The target is a DUF6296 family protein from an unclassified Streptomyces.

Target sequence: MKTVDRYRLTFTHPGPDARMVTDEVVVERTTAHGPGGNPVYSDPTGILRAEISPAGEVRMLASGAYQSPINPAAEPLS

Starting antibody Fv: VH: DVKLVESGGGLVKLGGSLKLSCAASGFTFSKYSFSWVRQTPEKRLELVAVILNVMNFKYYPDTVKGRFTISRDNAQNTLYLQMSSLKSEDTALYYCARIGISFDGPSSYWGQGTTLTVSS VL: DVVMTQTPLSLPVSLGDQASISCRSSQSLLDDDGNIRLHWYLQKPGQSPKLLIYKVSNRASGVPDRFSGSGSGTDFTLKISRVEAEDLGVYFCSQTEELPHTFGGGTKLEIK

Structure prediction before any mutation:
Amino acid sequence: MKTVDRYRLTFTHPGPDARMVTDEVVVERTTAHGPGGNPVYSDPTGILRAEISPAGEVRMLASGAYQSPINPAAEPLS
Amino acid sequence: DVKLVESGGGLVKLGGSLKLSCAASGFTFSKYSFSWVRQTPEKRLELVAVILNVMNFKYYPDTVKGRFTISRDNAQNTLYLQMSSLKSEDTALYYCARIGISFDGPSSYWGQGTTLTVSS
Amino acid sequence: DVVMTQTPLSLPVSLGDQASISCRSSQSLLDDDGNIRLHWYLQKPGQSPKLLIYKVSNRASGVPDRFSGSGSGTDFTLKISRVEAEDLGVYFCSQTEELPHTFGGGTKLEIK
Repeated sequence: MKTVDRYRLTFTHPGPDARMVTDEVVVERTTAHGPGGNPVYSDPTGILRAEISPAGEVRMLASGAYQSPINPAAEPLS
Repeated sequence: DVKLVESGGGLVKLGGSLKLSCAASGFTFSKYSFSWVRQTPEKRLELVAVILNVMNFKYYPDTVKGRFTISRDNAQNTLYLQMSSLKSEDTALYYCARIGISFDGPSSYWGQGTTLTVSS
Repeated sequence: DVVMTQTPLSLPVSLGDQASISCRSSQSLLDDDGNIRLHWYLQKPGQSPKLLIYKVSNRASGVPDRFSGSGSGTDFTLKISRVEAEDLGVYFCSQTEELPHTFGGGTKLEIK
């Protein structure tokens, strides 16, 4: 159907005062495809990479030794 | 107005350590990713480190990995570069740069730079 | 690492001339309908680099339309249609497709 060019990824985690906070980053579709066959999206630096299915399911791809245990929510942007 | 001001440069002996700072103002610091980029005496530009605004994801090229540490203090609007085991090749003008939050512009705001000189 | 090679190293011009600067990457930058992460910076004497063009052909805010960029694959070009005194300095290309991000060696635009 329609290909999503950009997503907003939202990471929710505890802040310094133990209250939940959110961080967000915009990712843009690349020409690569992940192990699940869905497009790979990356942030402006290329450090954060994710495969995102048409249903909005996110698989964070490894970027060196640092790997987030938190899966973000994905919101499509037009 | 977006403003980035680097400080902390100086003369350091081989194998020494130094911490650079980058004070930011004019924007919401916690929303942005940052990089350190250096300009060598030969005027070449080289990426030194990147830190994302999410989950403290960091990247270092092999030339500095294990010796340099990028960090940020969102409460103080300050970016840092801790350098150790300094080599003569690290002599350069060090810039901090703000990375865009969308793909309509990469690093478009750079500070004035702070100079590190590594002597024998 | 992706090596970015600029030519020429020095480009003497007269004011009002057209100038053309080449940047070549050691491997193809991914071609994705305007998402090739190849950028151009200008460093004026005594200043830090400033973004001119991002993603091959998009002018940054405040950049005059006499600057244009083009290219794909491994070959990229920055053109200045009518050089003005404020355009003098060193131009760098940069790629952010692969880590580490890398810069070209620079092209000095100077008066003949």

The site combines strands bearing F11, H13, D23 to V26, E28 and L48 with loops that include D43 to I47, A65 and Y66. Antibody residues are marked heavy or light and numbered sequentially along each chain; unmarked residues are the target's. All structures and binding effects here are inferred by computation, not observed.

## Variant 1

Q: What do light L30Q and light D32Y do in CDR-L1?

A: The variant is predicted to bind far worse than the start. Originally light D32 rests against T31, which light L30 only grazes. The variant cannot be placed reliably, so contacts offer no explanation.

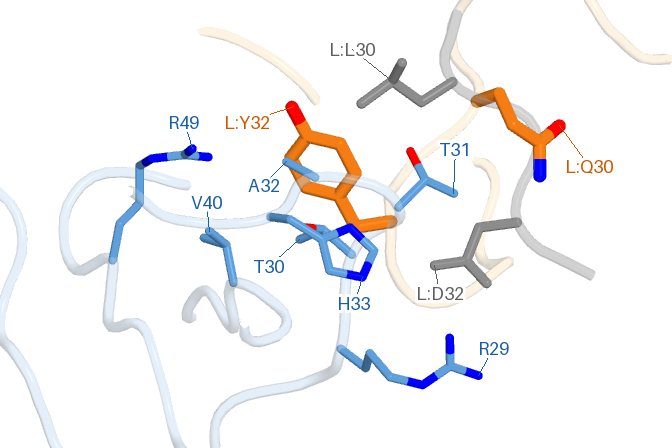
Light D32Y and L30Q laid onto the earlier pose near R29, T30 and T31, with old side chains gray, new ones orange and target residues blue. Each close-up shows one of several predicted models, with close polar atoms joined by dashes; the discussion ignores those that don't recur across predictions.

## Variant 2

Q: How do heavy F57I in CDR-H2 and heavy F103M in CDR-H3 fare?

A: The pair is computed to be favorable and enters the working design. Heavy 57 keeps Y66 but leaves I47, L48 and S68, while heavy 103 retreats from a broad patch, including R6, V26 and P44, to E28. Heavy V54 gains L48, and the heavy M55 backbone hydrogen-bonds to D23. Removing the rings may let these neighbors settle.

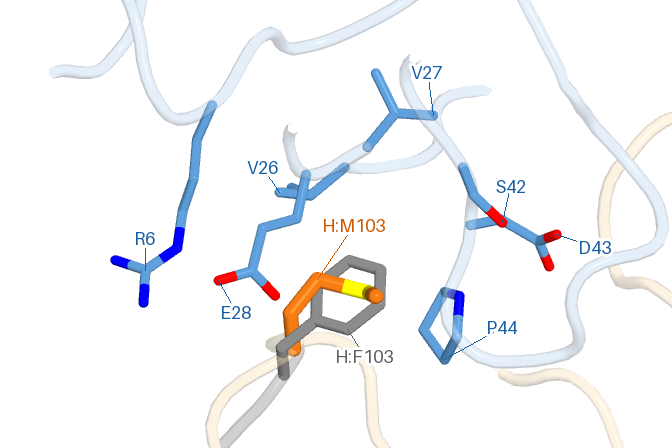
Heavy F103M beside R6, V26, E28 and P44.

## Variant 3

Q: What follows from heavy G100P in CDR-H3 with light D32S?

A: This variant is predicted to bind better and becomes the working design. Heavy 100 skims P44 before and after, light 32 eases away from T31, and light R37 gains a hydrogen bond to the S42 backbone. Proline may steady its loop, but neither mutation is tested alone.

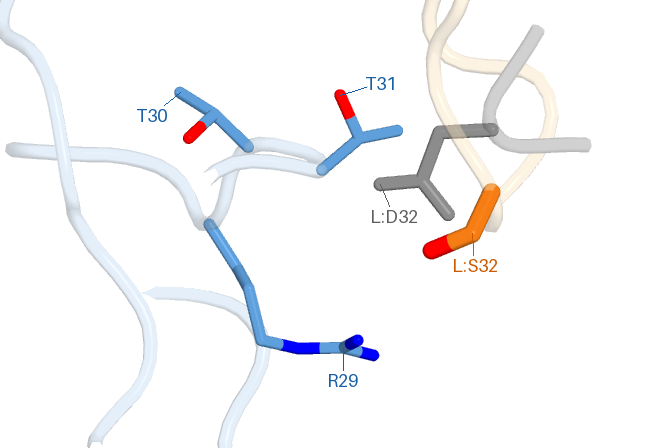
Light D32S near R29, T30 and T31.

## Variant 4

Q: What about heavy L52F in CDR-H2 with light L30I?

A: They are computed to be strongly unfavorable. Heavy L52 normally nestles against T45, I47 and L48, while light L30 is peripheral. A ring might crowd that patch, though there is no dependable pose to check.

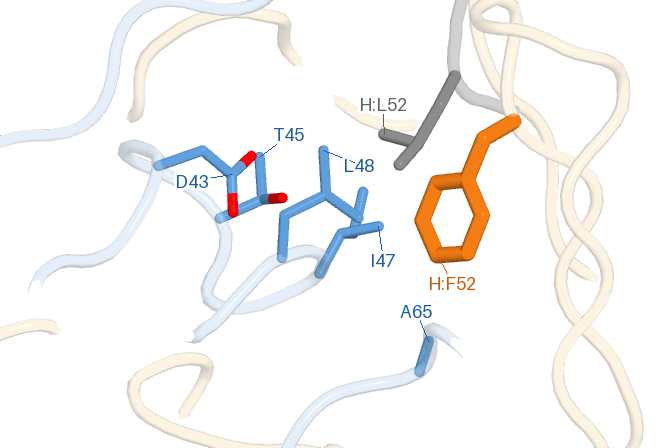
Heavy L52F near T45, I47 and L48.

## Variant 5

Q: How does heavy L52T combine with light L99P in CDR-L3?

A: Binding is predicted to be far worse. Light 99 retains G46 and I47, but the shorter heavy T52 loses L48, and heavy M55 loses H13 and its bond to D23. Threonine may leave the hydrophobic patch underfilled.

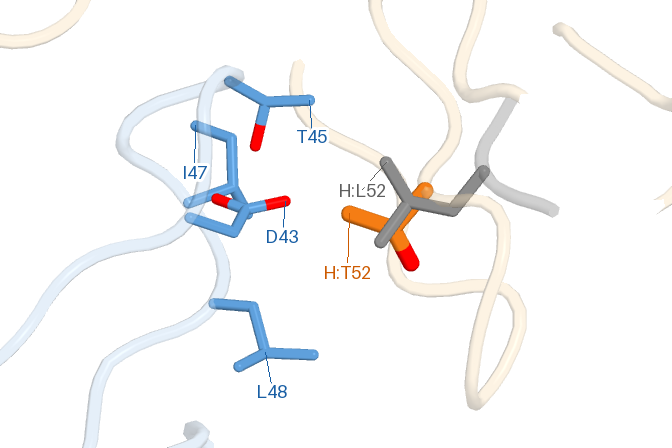
Heavy L52T beside T45, I47 and L48.

## Variant 6

Q: What happens with heavy L52H and, in CDR-H3, heavy D104E?

A: The computed effect is very unfavorable. Histidine keeps leucine's partners, adds V25 and hydrogen-bonds to D43. However, heavy 104 loses its salt bridge to R6, and the CDR-H2 bonds to D23 and E24 disappear. A new hydrogen bond need not repay losses elsewhere.

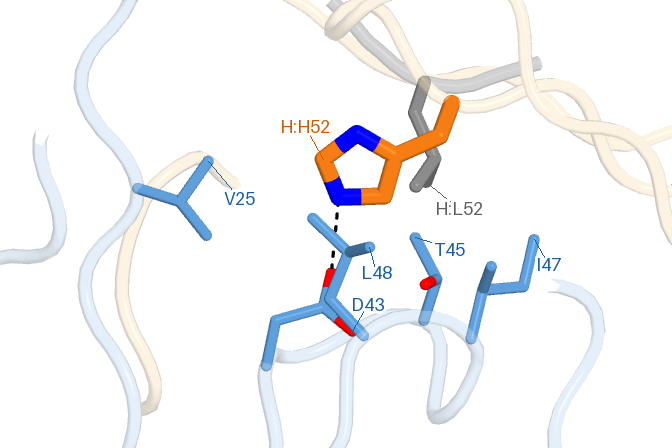
Heavy L52H with V25, D43, I47 and L48.

## Variant 7

Q: Where do heavy V54A in CDR-H2 and light N35R in CDR-L1 lead?

A: The design is predicted to bind much worse. Alanine keeps D23 but gives up valine's hydrophobic partners F11, V25 and L48. Light 35 trades contact with E28 for a salt bridge to D5, bringing its positive charge near R29. Either change could be costly.

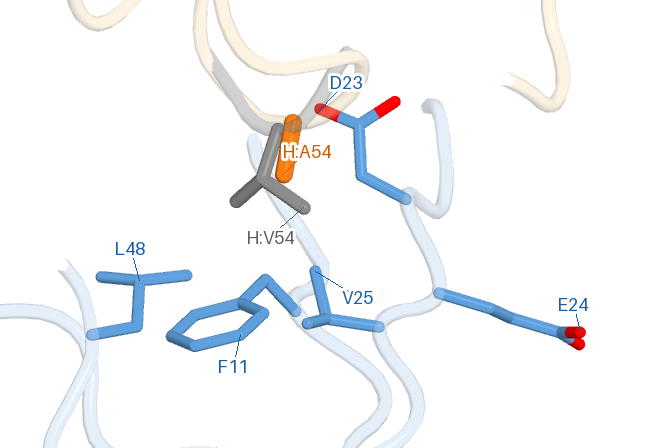
Heavy V54A among F11, D23, V25 and L48.

## Variant 8

Q: What is the effect of heavy L52V with light L99W?

A: It is computed to be highly unfavorable. Heavy 52 loses L48, and light 99 keeps I47 but loses G46. Valine is nonpolar like leucine, which suggests that reach matters too.

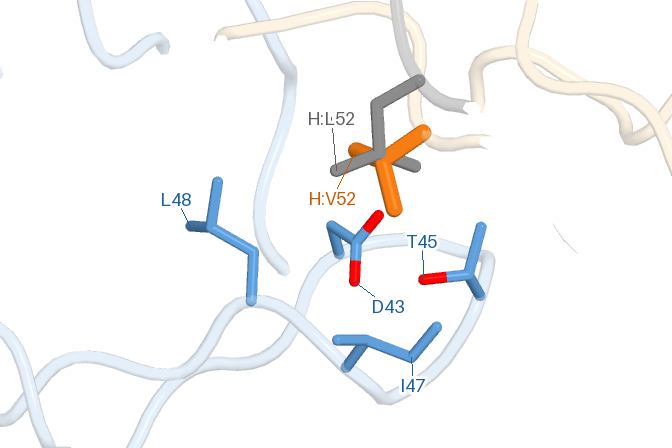
Heavy L52V near T45, I47 and L48.

## Variant 9

Q: What if heavy K58R in CDR-H2 accompanies the reversion heavy M103F?

A: Predicted binding is about the same, and the working design stays. Heavy 58 loses a faint touch on A65, while phenylalanine extends beyond E28 and P44 to R6, V26, V27 and D43. A broader footprint brings no evident gain here.

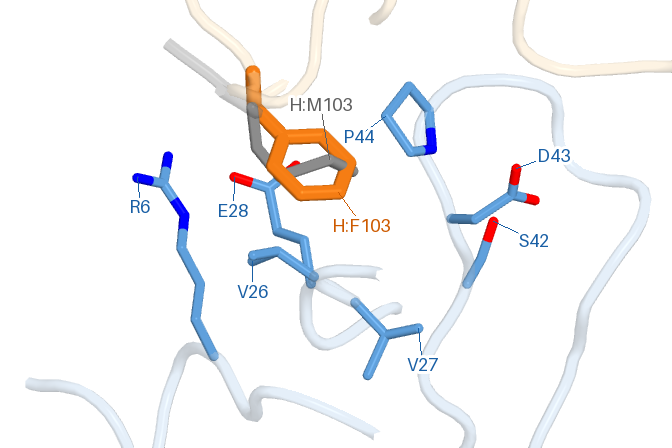
Heavy M103F beside R6, V26, E28 and P44.

## Variant 10

Q: How does CDR-L1 respond to light D31H and light D33W?

A: The pair is computed to be roughly neutral and is not kept. Light 31 remains marginal. Light 33 exchanges a salt bridge with R29 and a like-charge approach to D5 for packing against both, so lost attraction and relieved repulsion may cancel.

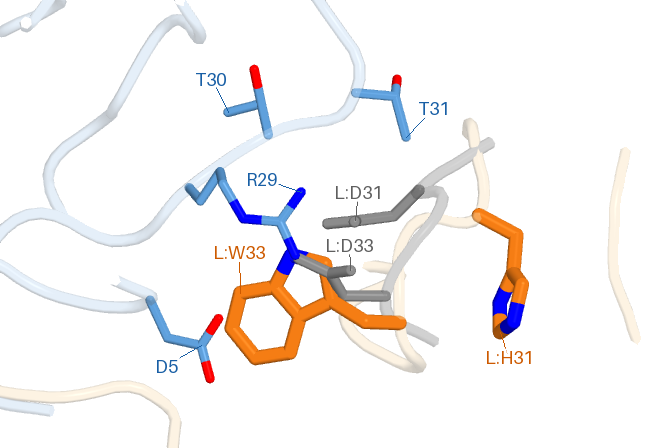
Light D33W and D31H near D5, R29 and T31.

## Variant 11

Q: What comes of heavy V54L and heavy M55Q, neighbors in CDR-H2?

A: Far worse binding is predicted. Both original residues lean on F11, with valine also meeting V25 and L48, and methionine H13 and Y66. No trustworthy pose emerges, so excess bulk or polarity is only a possible cause.

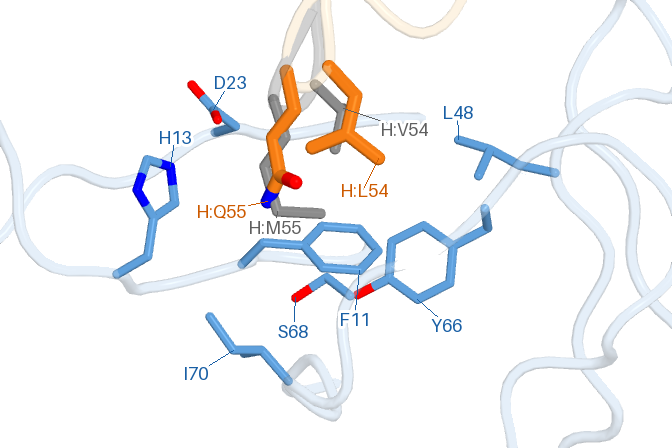
Heavy V54L and M55Q near F11, H13, L48 and Y66.

## Variant 12

Q: How do heavy Y59R in CDR-H2 and heavy S102D in CDR-H3 perform?

A: Together they are computed to be strongly unfavorable. Arginine keeps I47 and swaps A65 for a hydrogen bond to the S63 backbone, while aspartate turns a slight contact with R6 into a salt bridge. But heavy V54 loses V25 and L48, and heavy M55 loses H13, perhaps outweighing those polar gains.

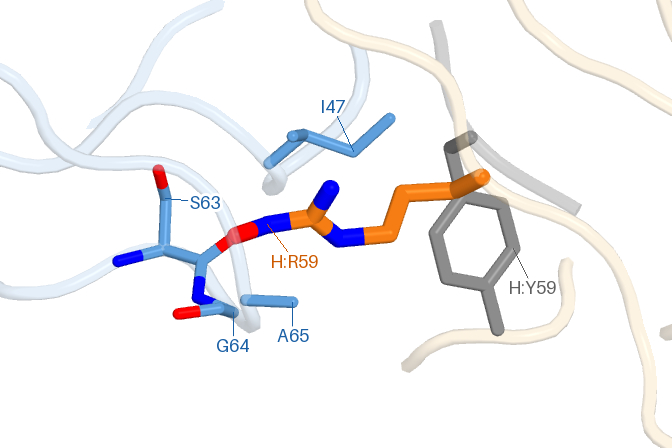
Heavy Y59R with I47, S63 and A65.

## Variant 13

Q: What does heavy I57L do alongside heavy M103F?

A: This variant is predicted to bind worse. Heavy 103 regains its broad patch, and heavy 57 shifts from A65 to L48, which heavy V54 loses. Since variant 9 tolerates the same phenylalanine, leucine disturbing CDR-H2 is the likelier cause.

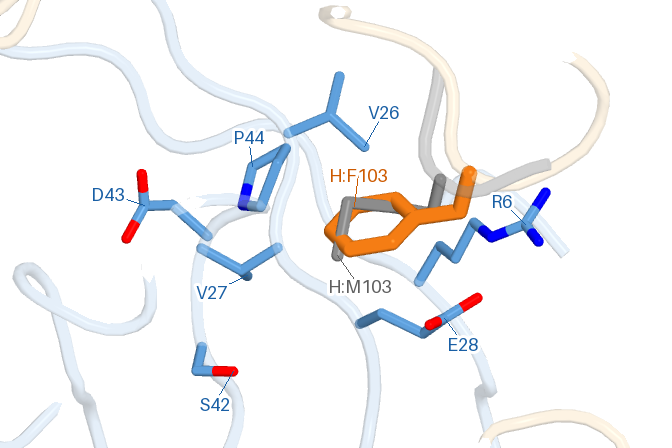
Heavy M103F near R6, E28, D43 and P44.

## Variant 14

Q: What results from heavy M55G with light D31N?

A: The computed result is very unfavorable. Glycine gives up F11, H13, Y66 and the bond to D23, plausibly leaving the aromatic patch uncovered. Light 31 loses its slight contacts, and light D33 its salt bridge to R29.

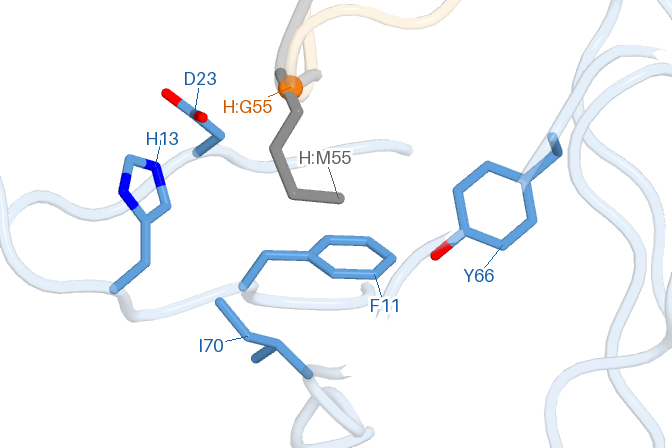
Heavy M55G beside F11, H13, D23 and Y66.

## Variant 15

Q: How does heavy L52E fare with the reversion heavy I57F?

A: The variant is predicted to bind much worse. Phenylalanine adds I47 and L48, but heavy 52 loses L48. Glutamate also brings negative charge into a largely nonpolar spot near D43, a probable penalty.

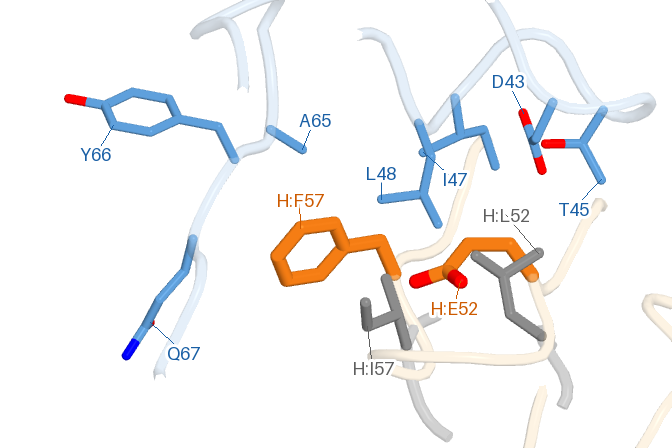
Heavy I57F and L52E near D43, I47, L48 and Y66.

## Variant 16

Q: What about heavy M55E with heavy K58R?

A: They are computed to be unfavorable. Glutamate keeps F11 and hydrogen-bonds to Y66, but loses H13 and the bond to D23. Heavy R58 leaves A65, as in the neutral variant 9, so suspicion falls on replacing methionine with a charge.

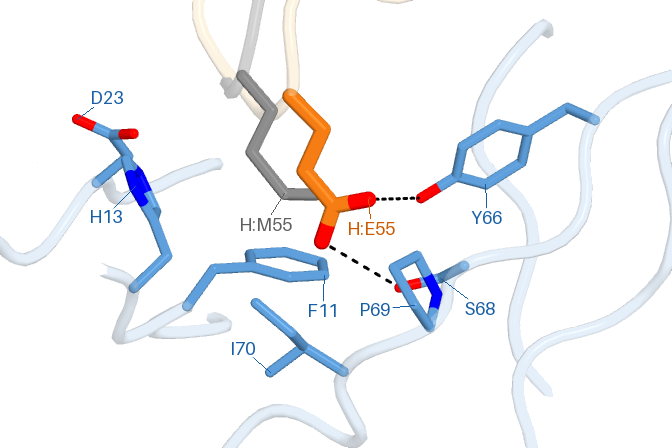
Heavy M55E among F11, H13, D23 and Y66.

## Variant 17

Q: What do heavy N53S in CDR-H2 and light R37K in CDR-L1 change?

A: Predicted binding is worse. Serine loses asparagine's hydrogen bond to the E24 backbone, and lysine loses arginine's bonds to the backbone of S42, D43 and P44. Lysine preserves the charge but lacks the branched array of donors that probably suits this stretch.

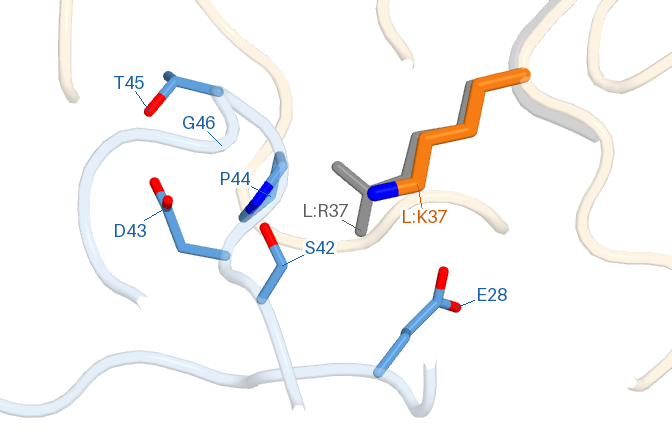
Light R37K beside S42, D43 and P44.

## Variant 18

Q: How do heavy I57W and light R37Q turn out?

A: The pair is computed to be highly unfavorable. Tryptophan keeps Y66 and trades A65 for I47, while heavy V54 loses L48 and heavy M55 loses Y66. Glutamine makes none of arginine's bonds to the target backbone. Crowding and lost bonding may both contribute.

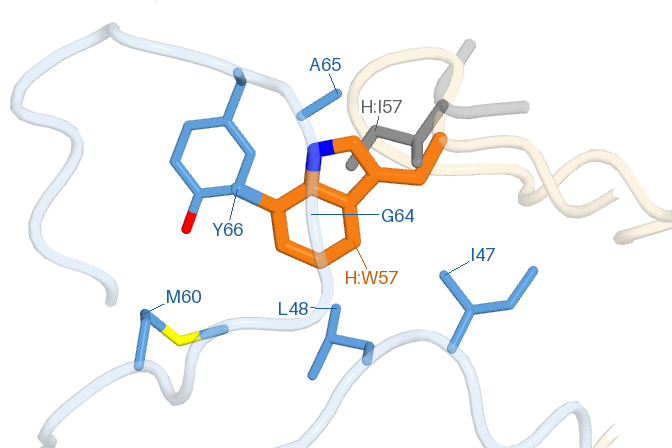
Heavy I57W near I47, A65 and Y66.

## The resulting design

The overall best is variant 3, carrying heavy F57I, heavy G100P, heavy F103M and light D32S. It is predicted to bind far better than the start, with a confidently modelled interface.

Final sequence: VH: DVKLVESGGGLVKLGGSLKLSCAASGFTFSKYSFSWVRQTPEKRLELVAVILNVMNIKYYPDTVKGRFTISRDNAQNTLYLQMSSLKSEDTALYYCARIPISMDGPSSYWGQGTTLTVSS VL: DVVMTQTPLSLPVSLGDQASISCRSSQSLLDSDGNIRLHWYLQKPGQSPKLLIYKVSNRASGVPDRFSGSGSGTDFTLKISRVEAEDLGVYFCSQTEELPHTFGGGTKLEIK

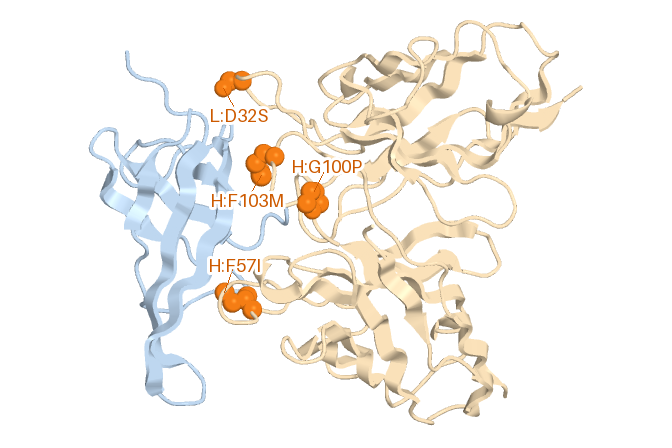
The final complex, with the target pale blue, the binder pale orange and side chains that differ from the start as orange spheres.

## What the target wants

Because mutations come in pairs, preferences at single positions are inferences. The predictions favor a closely fitted hydrophobic CDR-H2: heavy L52 against T45, I47 and L48, heavy V54 against F11, V25 and L48, heavy M55 across F11, H13 and Y66, and a compact heavy I57 beside Y66.

Around that core, they favor heavy N53 and light R37 as hydrogen-bond partners for the target backbone, and heavy D104 paired with R6. Proline at heavy 100 and serine at light 32 suit the margins. There is more freedom at heavy 58, heavy 103, light 31 and light 33.

The predictions argue against resizing heavy 52 or 54, making heavy 52 or 55 polar, stripping the side chain from heavy 55, and trading core packing for new salt bridges at the rim.